Reshaping an antibody Fv against a Campylobacter DUF2314 protein

The target is a DUF2314 domain-containing protein from Campylobacter: MIKFELDDVESYKLEFGDKFYLPEREKRQNLRTGDIVKLIFRFEDDEFAQVERMWVVVSETNNGKFTGILDNEPFTKGCLNAGDEIKFNYKNVLEIYKDDEN

The starting binder is an antibody Fv: VH: EVQLVQSGAEVKKPGESLKISCKGSGYIIIFSYIGWVRQMPGKGLEWMGIIQPYTSKTRYSPSFQGQVTISADKSITTAYLQWSSLKASDTAMYYCARLGVAAVMDSLHWGQGTLVTVSS VL: DIVMTQTPLSSPVTLGQPASISCRSSQSLEDNSDYDYLYWLQQRPGQPPRLLIYEASNRASGVPDRFSGSGAGTDFTLKISRVEAEDVGVYYCMQAFFSELTFGGGTKVEIK

Backbone model:
Amino acid sequence: MIKFELDDVESYKLEFGDKFYLPEREKRQNLRTGDIVKLIFRFEDDEFAQVERMWVVVSETNNGKFTGILDNEPFTKGCLNAGDEIKFNYKNVLEIYKDDEN
Amino acid sequence: EVQLVQSGAEVKKPGESLKISCKGSGYIIIFSYIGWVRQMPGKGLEWMGIIQPYTSKTRYSPSFQGQVTISADKSITTAYLQWSSLKASDTAMYYCARLGVAAVMDSLHWGQGTLVTVSS
Amino acid sequence: DIVMTQTPLSSPVTLGQPASISCRSSQSLEDNSDYDYLYWLQQRPGQPPRLLIYEASNRASGVPDRFSGSGAGTDFTLKISRVEAEDVGVYYCMQAFFSELTFGGGTKVEIK
Repeated sequence: MIKFELDDVESYKLEFGDKFYLPEREKRQNLRTGDIVKLIFRFEDDEFAQVERMWVVVSETNNGKFTGILDNEPFTKGCLNAGDEIKFNYKNVLEIYKDDEN
Repeated sequence: EVQLVQSGAEVKKPGESLKISCKGSGYIIIFSYIGWVRQMPGKGLEWMGIIQPYTSKTRYSPSFQGQVTISADKSITTAYLQWSSLKASDTAMYYCARLGVAAVMDSLHWGQGTLVTVSS
Repeated sequence: DIVMTQTPLSSPVTLGQPASISCRSSQSLEDNSDYDYLYWLQQRPGQPPRLLIYEASNRASGVPDRFSGSGAGTDFTLKISRVEAEDVGVYYCMQAFFSELTFGGGTKVEIK
């Protein structure tokens, strides 16, 4: 049975130090409905784990805790599908999608 | 600073067993994969297999499935490559490589290599 | 199994002239977030491999800007704008998609 977890991307700073950039914590804590964020999905089954980076569209917010809608179809089958609800918090947010002003 | 330090060179005879090591430091073990790579004299790089040390789950290249065993001891951040019965054709340089959560930054690092010589 | 095909096998180059190395994968290496799981490695004679390029186009720390990577999906290119004597060695493309880690056959760059 395939399960998933979301990585705590703040922990990556322990390895990369000042070279590692995340969006400002305040911005990651104050996402709004419709914001698009990149999360790291760690899928695991009996044989091996696989990591996928996927986009999630925020659908609900509650003081740094979020529900979003998975905006990609995973390559890993049997766990998640596009459109599934994903619960996450600000420590899971690797990237916030930014539209160019053009 | 990520470092991978491999065990020293080995001179063995056909039929002997061998276990070589790759000790890592400076990285987060739960986000890491360790790969083993063979390079026969004068030849290219060949992927042998990969292990996720935190879970000990492995995946082998088809060419190496059943030929070697890859394992890890997460308590000392060390991965292993072992043969139960060496052949002369196992003579090669063996590298370990650490791949972090894919390419967030410079997340691929190489050990210095372990030369294994198998001769009658 | 993802197969990596690298051309040319040998690239003799006049010092100061450019070199171009091609890598093609049997499957797309691009994930859902436009990240390409493609790496370029340099192996100088007698040395372990060294990371040059990650994510198809990003130079690793300490890599001179004469090295550049480009491409996406299945087709990738490493360019050396002006080959120097220290660039002699074998270059490999590598992929790490689907928890696999496979290499191209290598391209020997040498001074003619």

The target site has a helical patch (Tyr12, Glu15, Phe16), strands bearing Lys38, Arg42, Glu44 and Arg53, and loops presenting Phe48 and Phe75. All structures and binding outcomes here are computational predictions, and none has been measured.

Binder residues are labelled heavy or light, and numbering is sequential along each chain. Each round is compared with the parent, the best design so far.

1. Q: Heavy Tyr33, in CDR-H1, rests against target Phe48. What does Tyr33Trp do?

A: It scores below the parent and is dropped. No reliable bound arrangement emerges, so poor accommodation of the larger indole is only a guess.

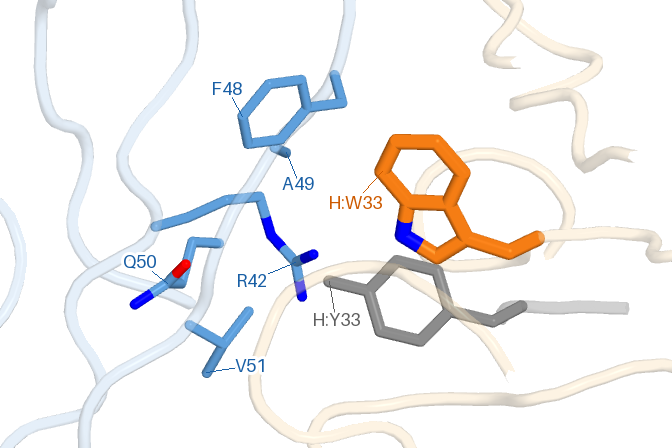
Heavy Tyr33Trp near target Arg42 and Phe48, with the old side chain gray, the new one orange and target residues blue. Each close-up shows one of several predicted models, with close polar atoms joined by dashes; only those that persist from model to model count as bonds in the text.

2. Q: Light Tyr35, in CDR-L1, lies against target Arg53. How does Tyr35Ala fare?

A: It scores about level, and the parent stays. Alanine only grazes target Arg53. Light Ser99 loses its hydrogen bond to target Ala49, while heavy Arg59 gains contact with target Phe48, perhaps compensating.

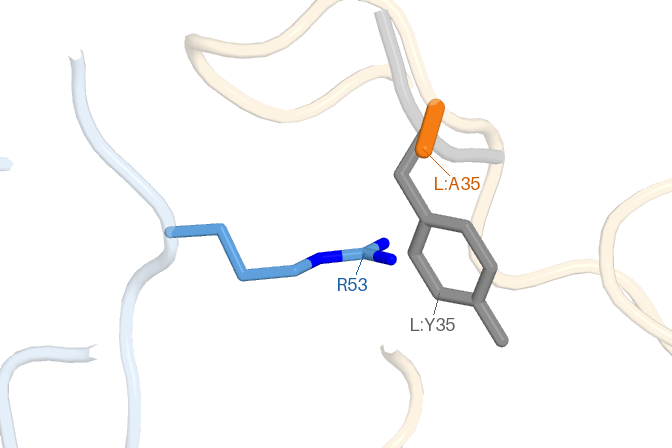
Light Tyr35Ala beside target Arg53.

3. Q: Heavy Gln52 (CDR-H2) skims target Arg42, Phe48 and Ala49, while heavy Met105 (CDR-H3) contacts target Phe16, Lys19 and Phe20. What follows from Gln52Arg + Met105Phe?

A: The modelled interface improves, and both are carried forward. Heavy Arg52 takes over the salt bridge to target Glu44 from heavy Lys57, despite sitting near the target's positive Arg42. Heavy Phe105 joins target Tyr12, Phe16 and Phe20. Charge pairing, aromatic packing or both could be responsible.

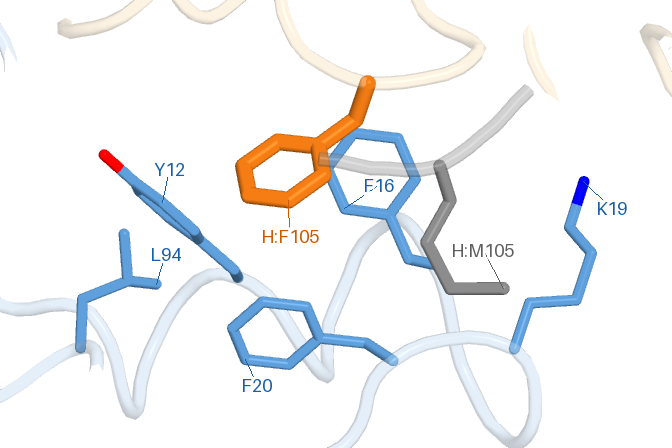
Heavy Met105Phe with target Tyr12, Phe16, Lys19 and Phe20.

4. Q: Heavy Val104, in CDR-H3, now leans on target Arg53. What is the effect of Val104Ile?

A: Predicted binding is essentially unchanged, so valine stays. Isoleucine also meets target Arg53, and its extra methyl group apparently finds no new partner.

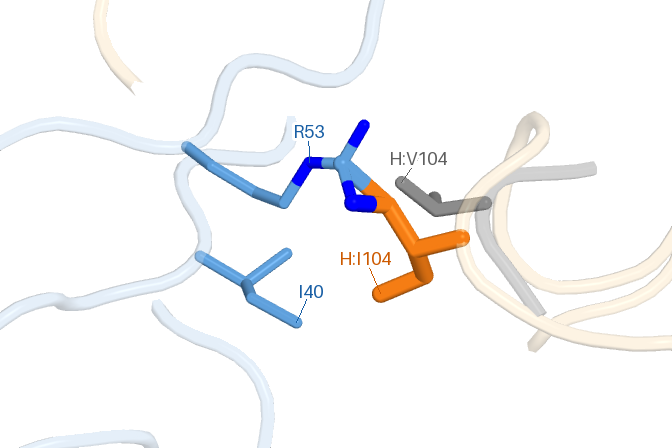
Heavy Val104Ile with target Ile40 and Arg53.

5. Q: Heavy Phe31 contacts target Asp7, Tyr12 and Arg42, and heavy Asp106 grazes target Phe16 and Lys19. Light Asn32 and Ser99 hydrogen-bond to the target backbone at Glu73 and Ala49, respectively. What about heavy Phe31Trp + heavy Asp106Arg + light Asn32Arg + light Ser99Gly?

A: The predicted loss is large, and the parent stands. The complex cannot be modelled with confidence. Added bulk or lost hydrogen bonds may contribute, but no single substitution can be blamed.

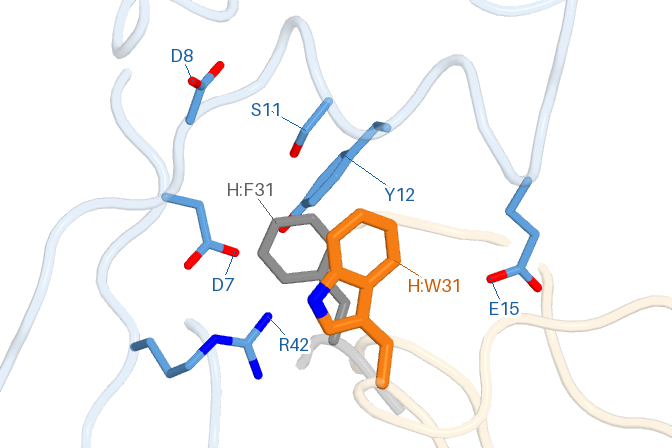
Heavy Phe31Trp near target Asp7, Tyr12 and Arg42.

6. Q: Heavy Arg52 pairs with target Glu44 and packs against it and Arg42, while light Glu30 brushes target Phe75. How does heavy Arg52Lys + light Glu30Tyr compare?

A: It underperforms in silico and is discarded. Lysine keeps the salt bridge without the packing, tyrosine remains peripheral, and light Asp31 loses its bridge to target Arg53. Charge alone may not replace arginine's broad guanidinium group.

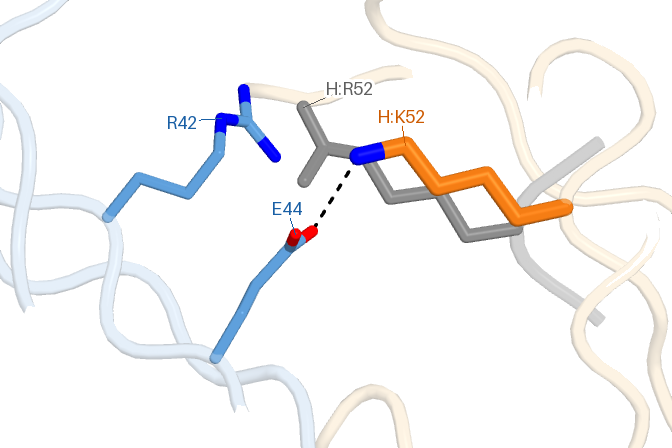
Heavy Arg52Lys with target Arg42 and Glu44.

7. Q: Heavy Phe31 spans target Asp7, Tyr12 and Arg42, and heavy Arg52 bridges to target Glu44. What does Phe31Leu + Arg52Lys give?

A: The modelled interface deteriorates, and neither is kept. Leucine reaches only target Tyr12, and lysine again retains just the salt bridge. Heavy Ile28 also loses its backbone hydrogen bond to target Glu15. Thinner packing around target Arg42 is a plausible cause.

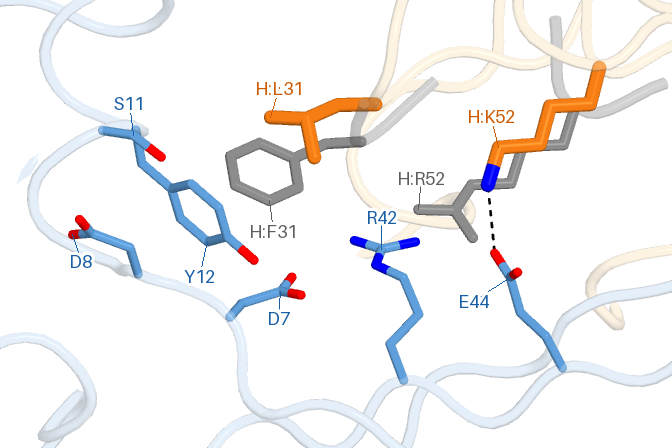
Heavy Phe31Leu + Arg52Lys with target Asp7, Tyr12, Arg42 and Glu44.

8. Q: Heavy Ala102 touches target Val51, and light Phe98 (CDR-L3) sits against target Gln50 and Phe75. What comes of heavy Ala102Arg + light Phe98Trp?

A: The pair scores below the parent and is set aside. Tryptophan contacts target Phe48 and Gln50 but leaves Phe75. Arginine makes only glancing contacts, and its charge may be unwelcome near target Val51 and Arg53.

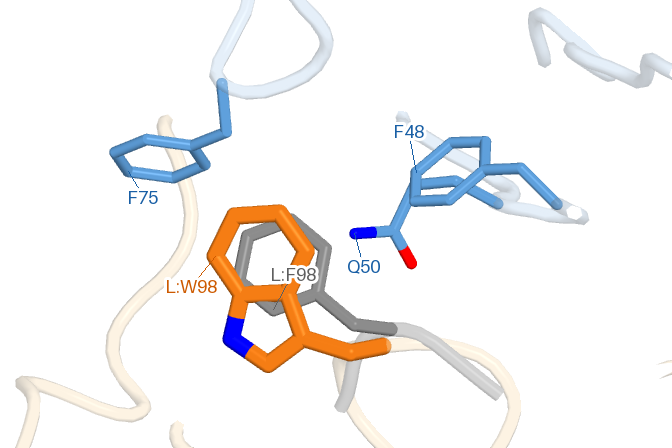
Light Phe98Trp with target Phe48, Gln50 and Phe75.

9. Q: Heavy Tyr27, Arg59 and Asp106 lightly touch the target around Glu15, Phe48 and Phe16, respectively. Light Glu55 forms a salt bridge with target Arg53. How does heavy Tyr27Pro + heavy Arg59Gln + heavy Asp106Leu + light Glu55Asp perform?

A: It scores far below the parent, which is retained. With no dependable model of the complex, explanations are tentative: proline might distort CDR-H1, or the shorter aspartate might miss target Arg53.

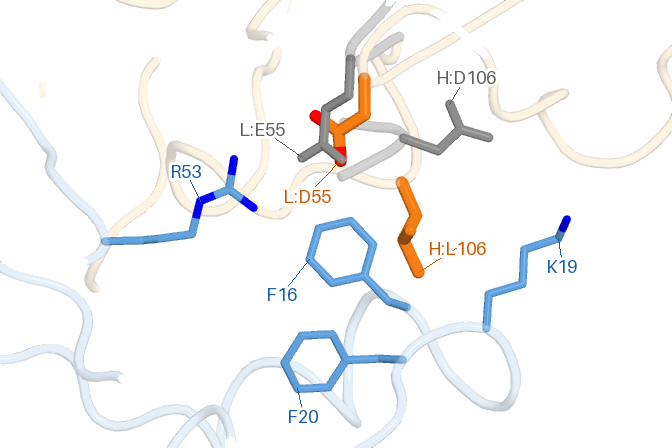
Heavy Asp106Leu + light Glu55Asp with target Phe16, Lys19, Phe20 and Arg53.

10. Q: Heavy Phe105 nestles among target Tyr12, Phe16 and Phe20. What happens with Phe105Pro?

A: There is no clear predicted gain or loss, and phenylalanine stays. Proline makes little contact, but heavy Val104 now reaches target Phe16 and Phe20. A neighbour can apparently cover this patch.

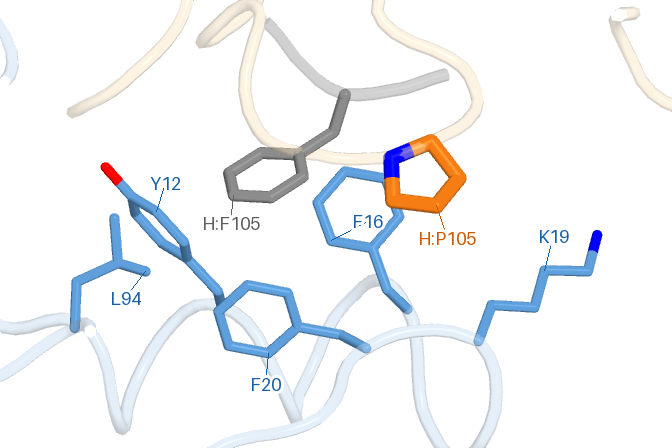
Heavy Phe105Pro with target Tyr12, Phe16 and Phe20.

11. Q: Heavy Tyr27 grazes target Glu15, heavy Thr55 hydrogen-bonds to target Glu44, and light Ser33 and Tyr35 both engage target Lys38 and Arg53. What about heavy Tyr27Lys + heavy Thr55His + light Ser33Leu + light Tyr35Gln?

A: It underperforms badly in silico and is dropped. No trustworthy placement on the target is found. Replacing three hydrogen-bonding residues together may disrupt too much of the polar network.

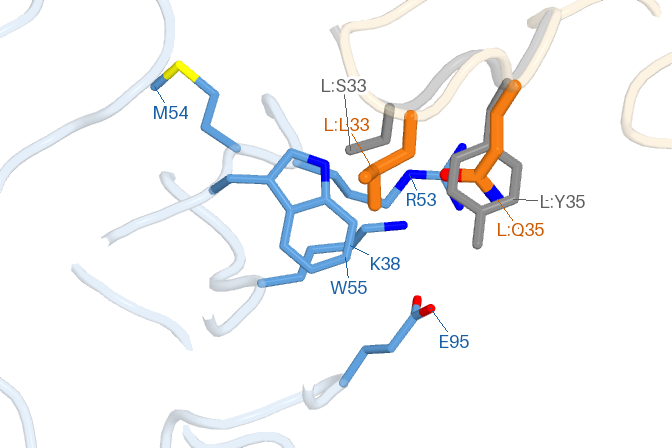
Light Ser33Leu + Tyr35Gln, laid onto the parent's pose, near target Lys38, Arg53 and Trp55.

12. Q: Heavy Arg59 skims target Glu47 and Phe48, and light Ser99 hydrogen-bonds to the backbone of target Ala49. Where does heavy Arg59Asn + light Ser99Asp land?

A: It brings a predicted loss, leaving the parent in place. Aspartate keeps the hydrogen bond and adds packing, so the contacts do not explain this. A more negative binder may be disfavored beside the target's acidic Asp45, Asp46 and Glu47.

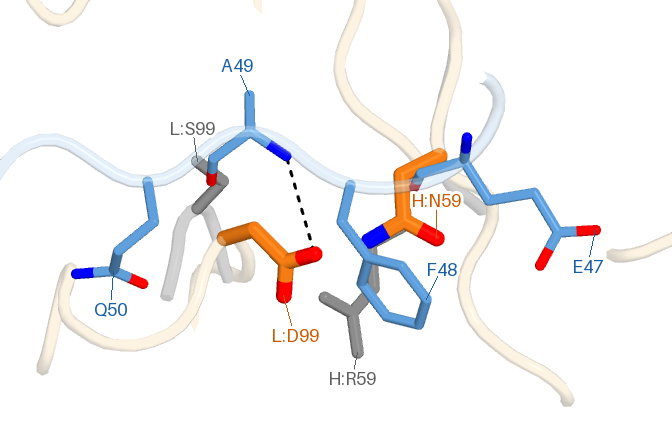
Light Ser99Asp + heavy Arg59Asn with target Glu47, Phe48 and Ala49.

13. Q: Heavy Gly100 has no consistent contact, and heavy Val101 touches target Tyr12. Light Ser33 engages target Lys38 and Arg53, while light Phe98 meets target Gln50 and Phe75. What does heavy Gly100Leu + heavy Val101Leu + light Ser33Asn + light Phe98Trp do?

A: It outperforms the parent in silico, and all four are carried forward. Heavy Leu100 covers target Phe16 and hydrogen-bonds through its backbone to target Arg42, while heavy Leu101 meets target Ala49 and Val51. Light Asn33 hydrogen-bonds to target Arg53 and Asn72, and light Trp98 spans target Phe48, Gln50, Phe75 and Thr76. Broader packing probably outweighs the lost bridge between light Asp31 and target Arg53, though the credit cannot be divided.

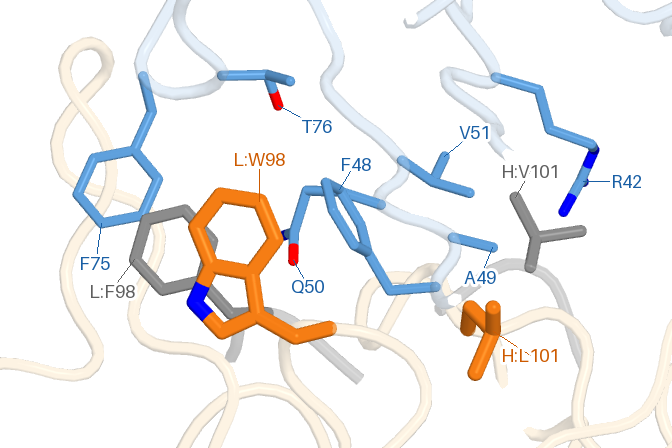
Light Phe98Trp + heavy Val101Leu with target Phe48, Ala49, Gln50, Val51 and Phe75.

14. Q: Heavy Val104 still rests on target Arg53. What does Val104Ile do in this parent?

A: It yields a predicted gain and is kept. Isoleucine now reaches target Ile40 as well as Arg53. The same substitution was neutral in round 4, so the altered CDR-H3 probably positions it differently.

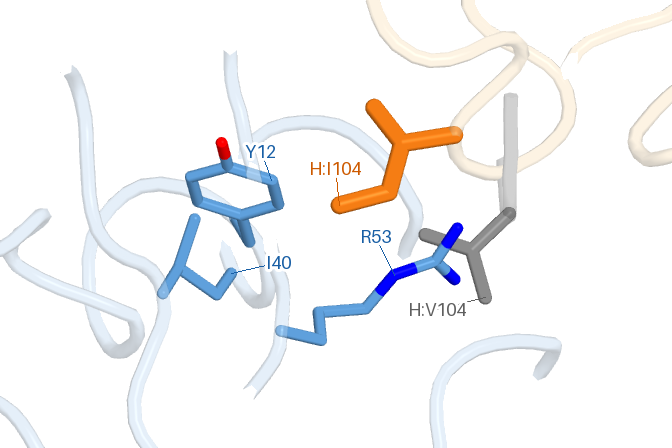
Heavy Val104Ile with target Tyr12, Ile40 and Arg53.

15. Q: Heavy Ile28 lies along target Ser11, Tyr12 and Glu15, and heavy Phe31 contacts target Asp7, Asp8 and Arg42. Light Glu30 brushes target Phe75, and light Tyr35 engages target Lys38 and Arg53. How does heavy Ile28Asn + heavy Phe31Met + light Glu30Gln + light Tyr35Asp fare?

A: The modelled interface deteriorates, and the parent stays. Heavy Met31 still reaches target Arg42, light Asp35 pairs with target Arg53, and light Gln30 makes no lasting contact. Heavy Asn28 holds only a hydrogen bond to target Ser11, so lost packing along the helix may contribute.

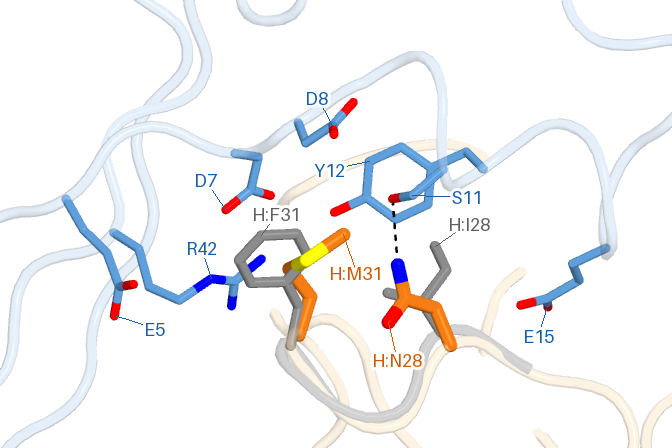
Heavy Phe31Met + Ile28Asn with target Asp7, Ser11, Tyr12, Glu15 and Arg42.

16. Q: Heavy Tyr27 just reaches target Glu15, and light Phe97 presses against target Gln50 and Phe75. What results from heavy Tyr27Trp + light Phe97Tyr?

A: The pair scores far below the parent and is discarded. Both residues keep their predecessors' contacts, which leaves the loss unexplained. A poorly accommodated hydroxyl or a strained CDR-H1 is possible.

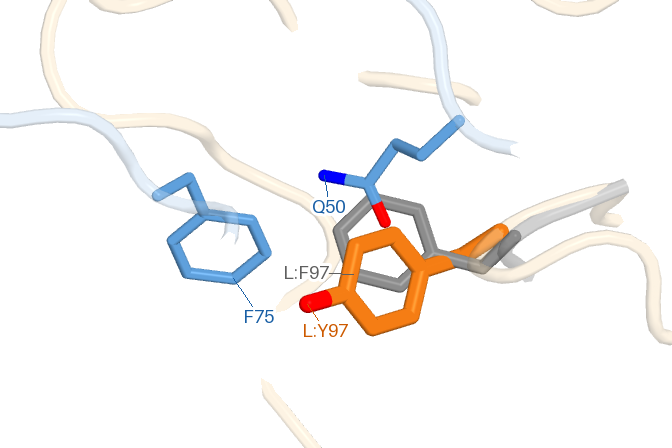
Light Phe97Tyr with target Gln50 and Phe75.

The best design comes from round 14 and scores far above the start in silico. It carries heavy Gln52Arg + Gly100Leu + Val101Leu + Val104Ile + Met105Phe and light Ser33Asn + Phe98Trp: VH: EVQLVQSGAEVKKPGESLKISCKGSGYIIIFSYIGWVRQMPGKGLEWMGIIRPYTSKTRYSPSFQGQVTISADKSITTAYLQWSSLKASDTAMYYCARLLLAAIFDSLHWGQGTLVTVSS VL: DIVMTQTPLSSPVTLGQPASISCRSSQSLEDNNDYDYLYWLQQRPGQPPRLLIYEASNRASGVPDRFSGSGAGTDFTLKISRVEAEDVGVYYCMQAFWSELTFGGGTKVEIK

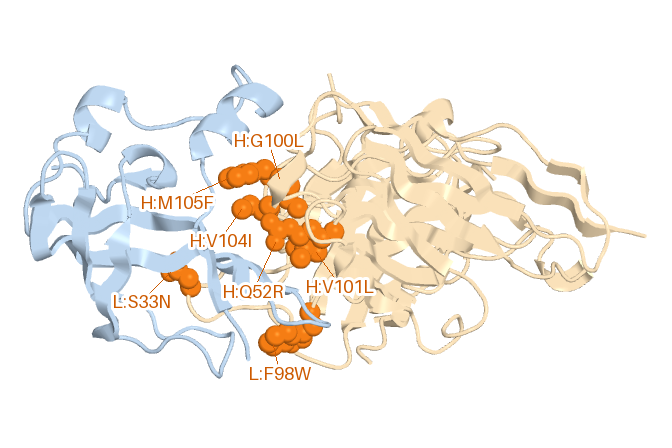
The final complex, with the target pale blue, the binder pale orange and side chains that differ from the start as orange spheres.

For this target, the predictions favor a hydrophobic CDR-H3: heavy Leu100 and Phe105 over target Tyr12 and Phe16, heavy Leu101 and a small Ala102 against target Val51, and heavy Ile104 reaching target Ile40. Heavy position 105 appears tolerant when a neighbour compensates. Around this core, they favor aromatic rings at heavy 31 and light 97 and 98, arginine at heavy 52 facing target Glu5 and Glu44, and small neutral hydrogen-bonding residues at light 32, 33 and 99 along the target backbone.

The predictions disfavor tryptophan at heavy 33. Less certainly, because these came only in combinations, they also disfavor lysine at heavy 52, arginine at heavy 102, extra negative charge near the target's acidic loop, and replacing heavy Tyr27, Ile28 or Phe31 or light Phe97.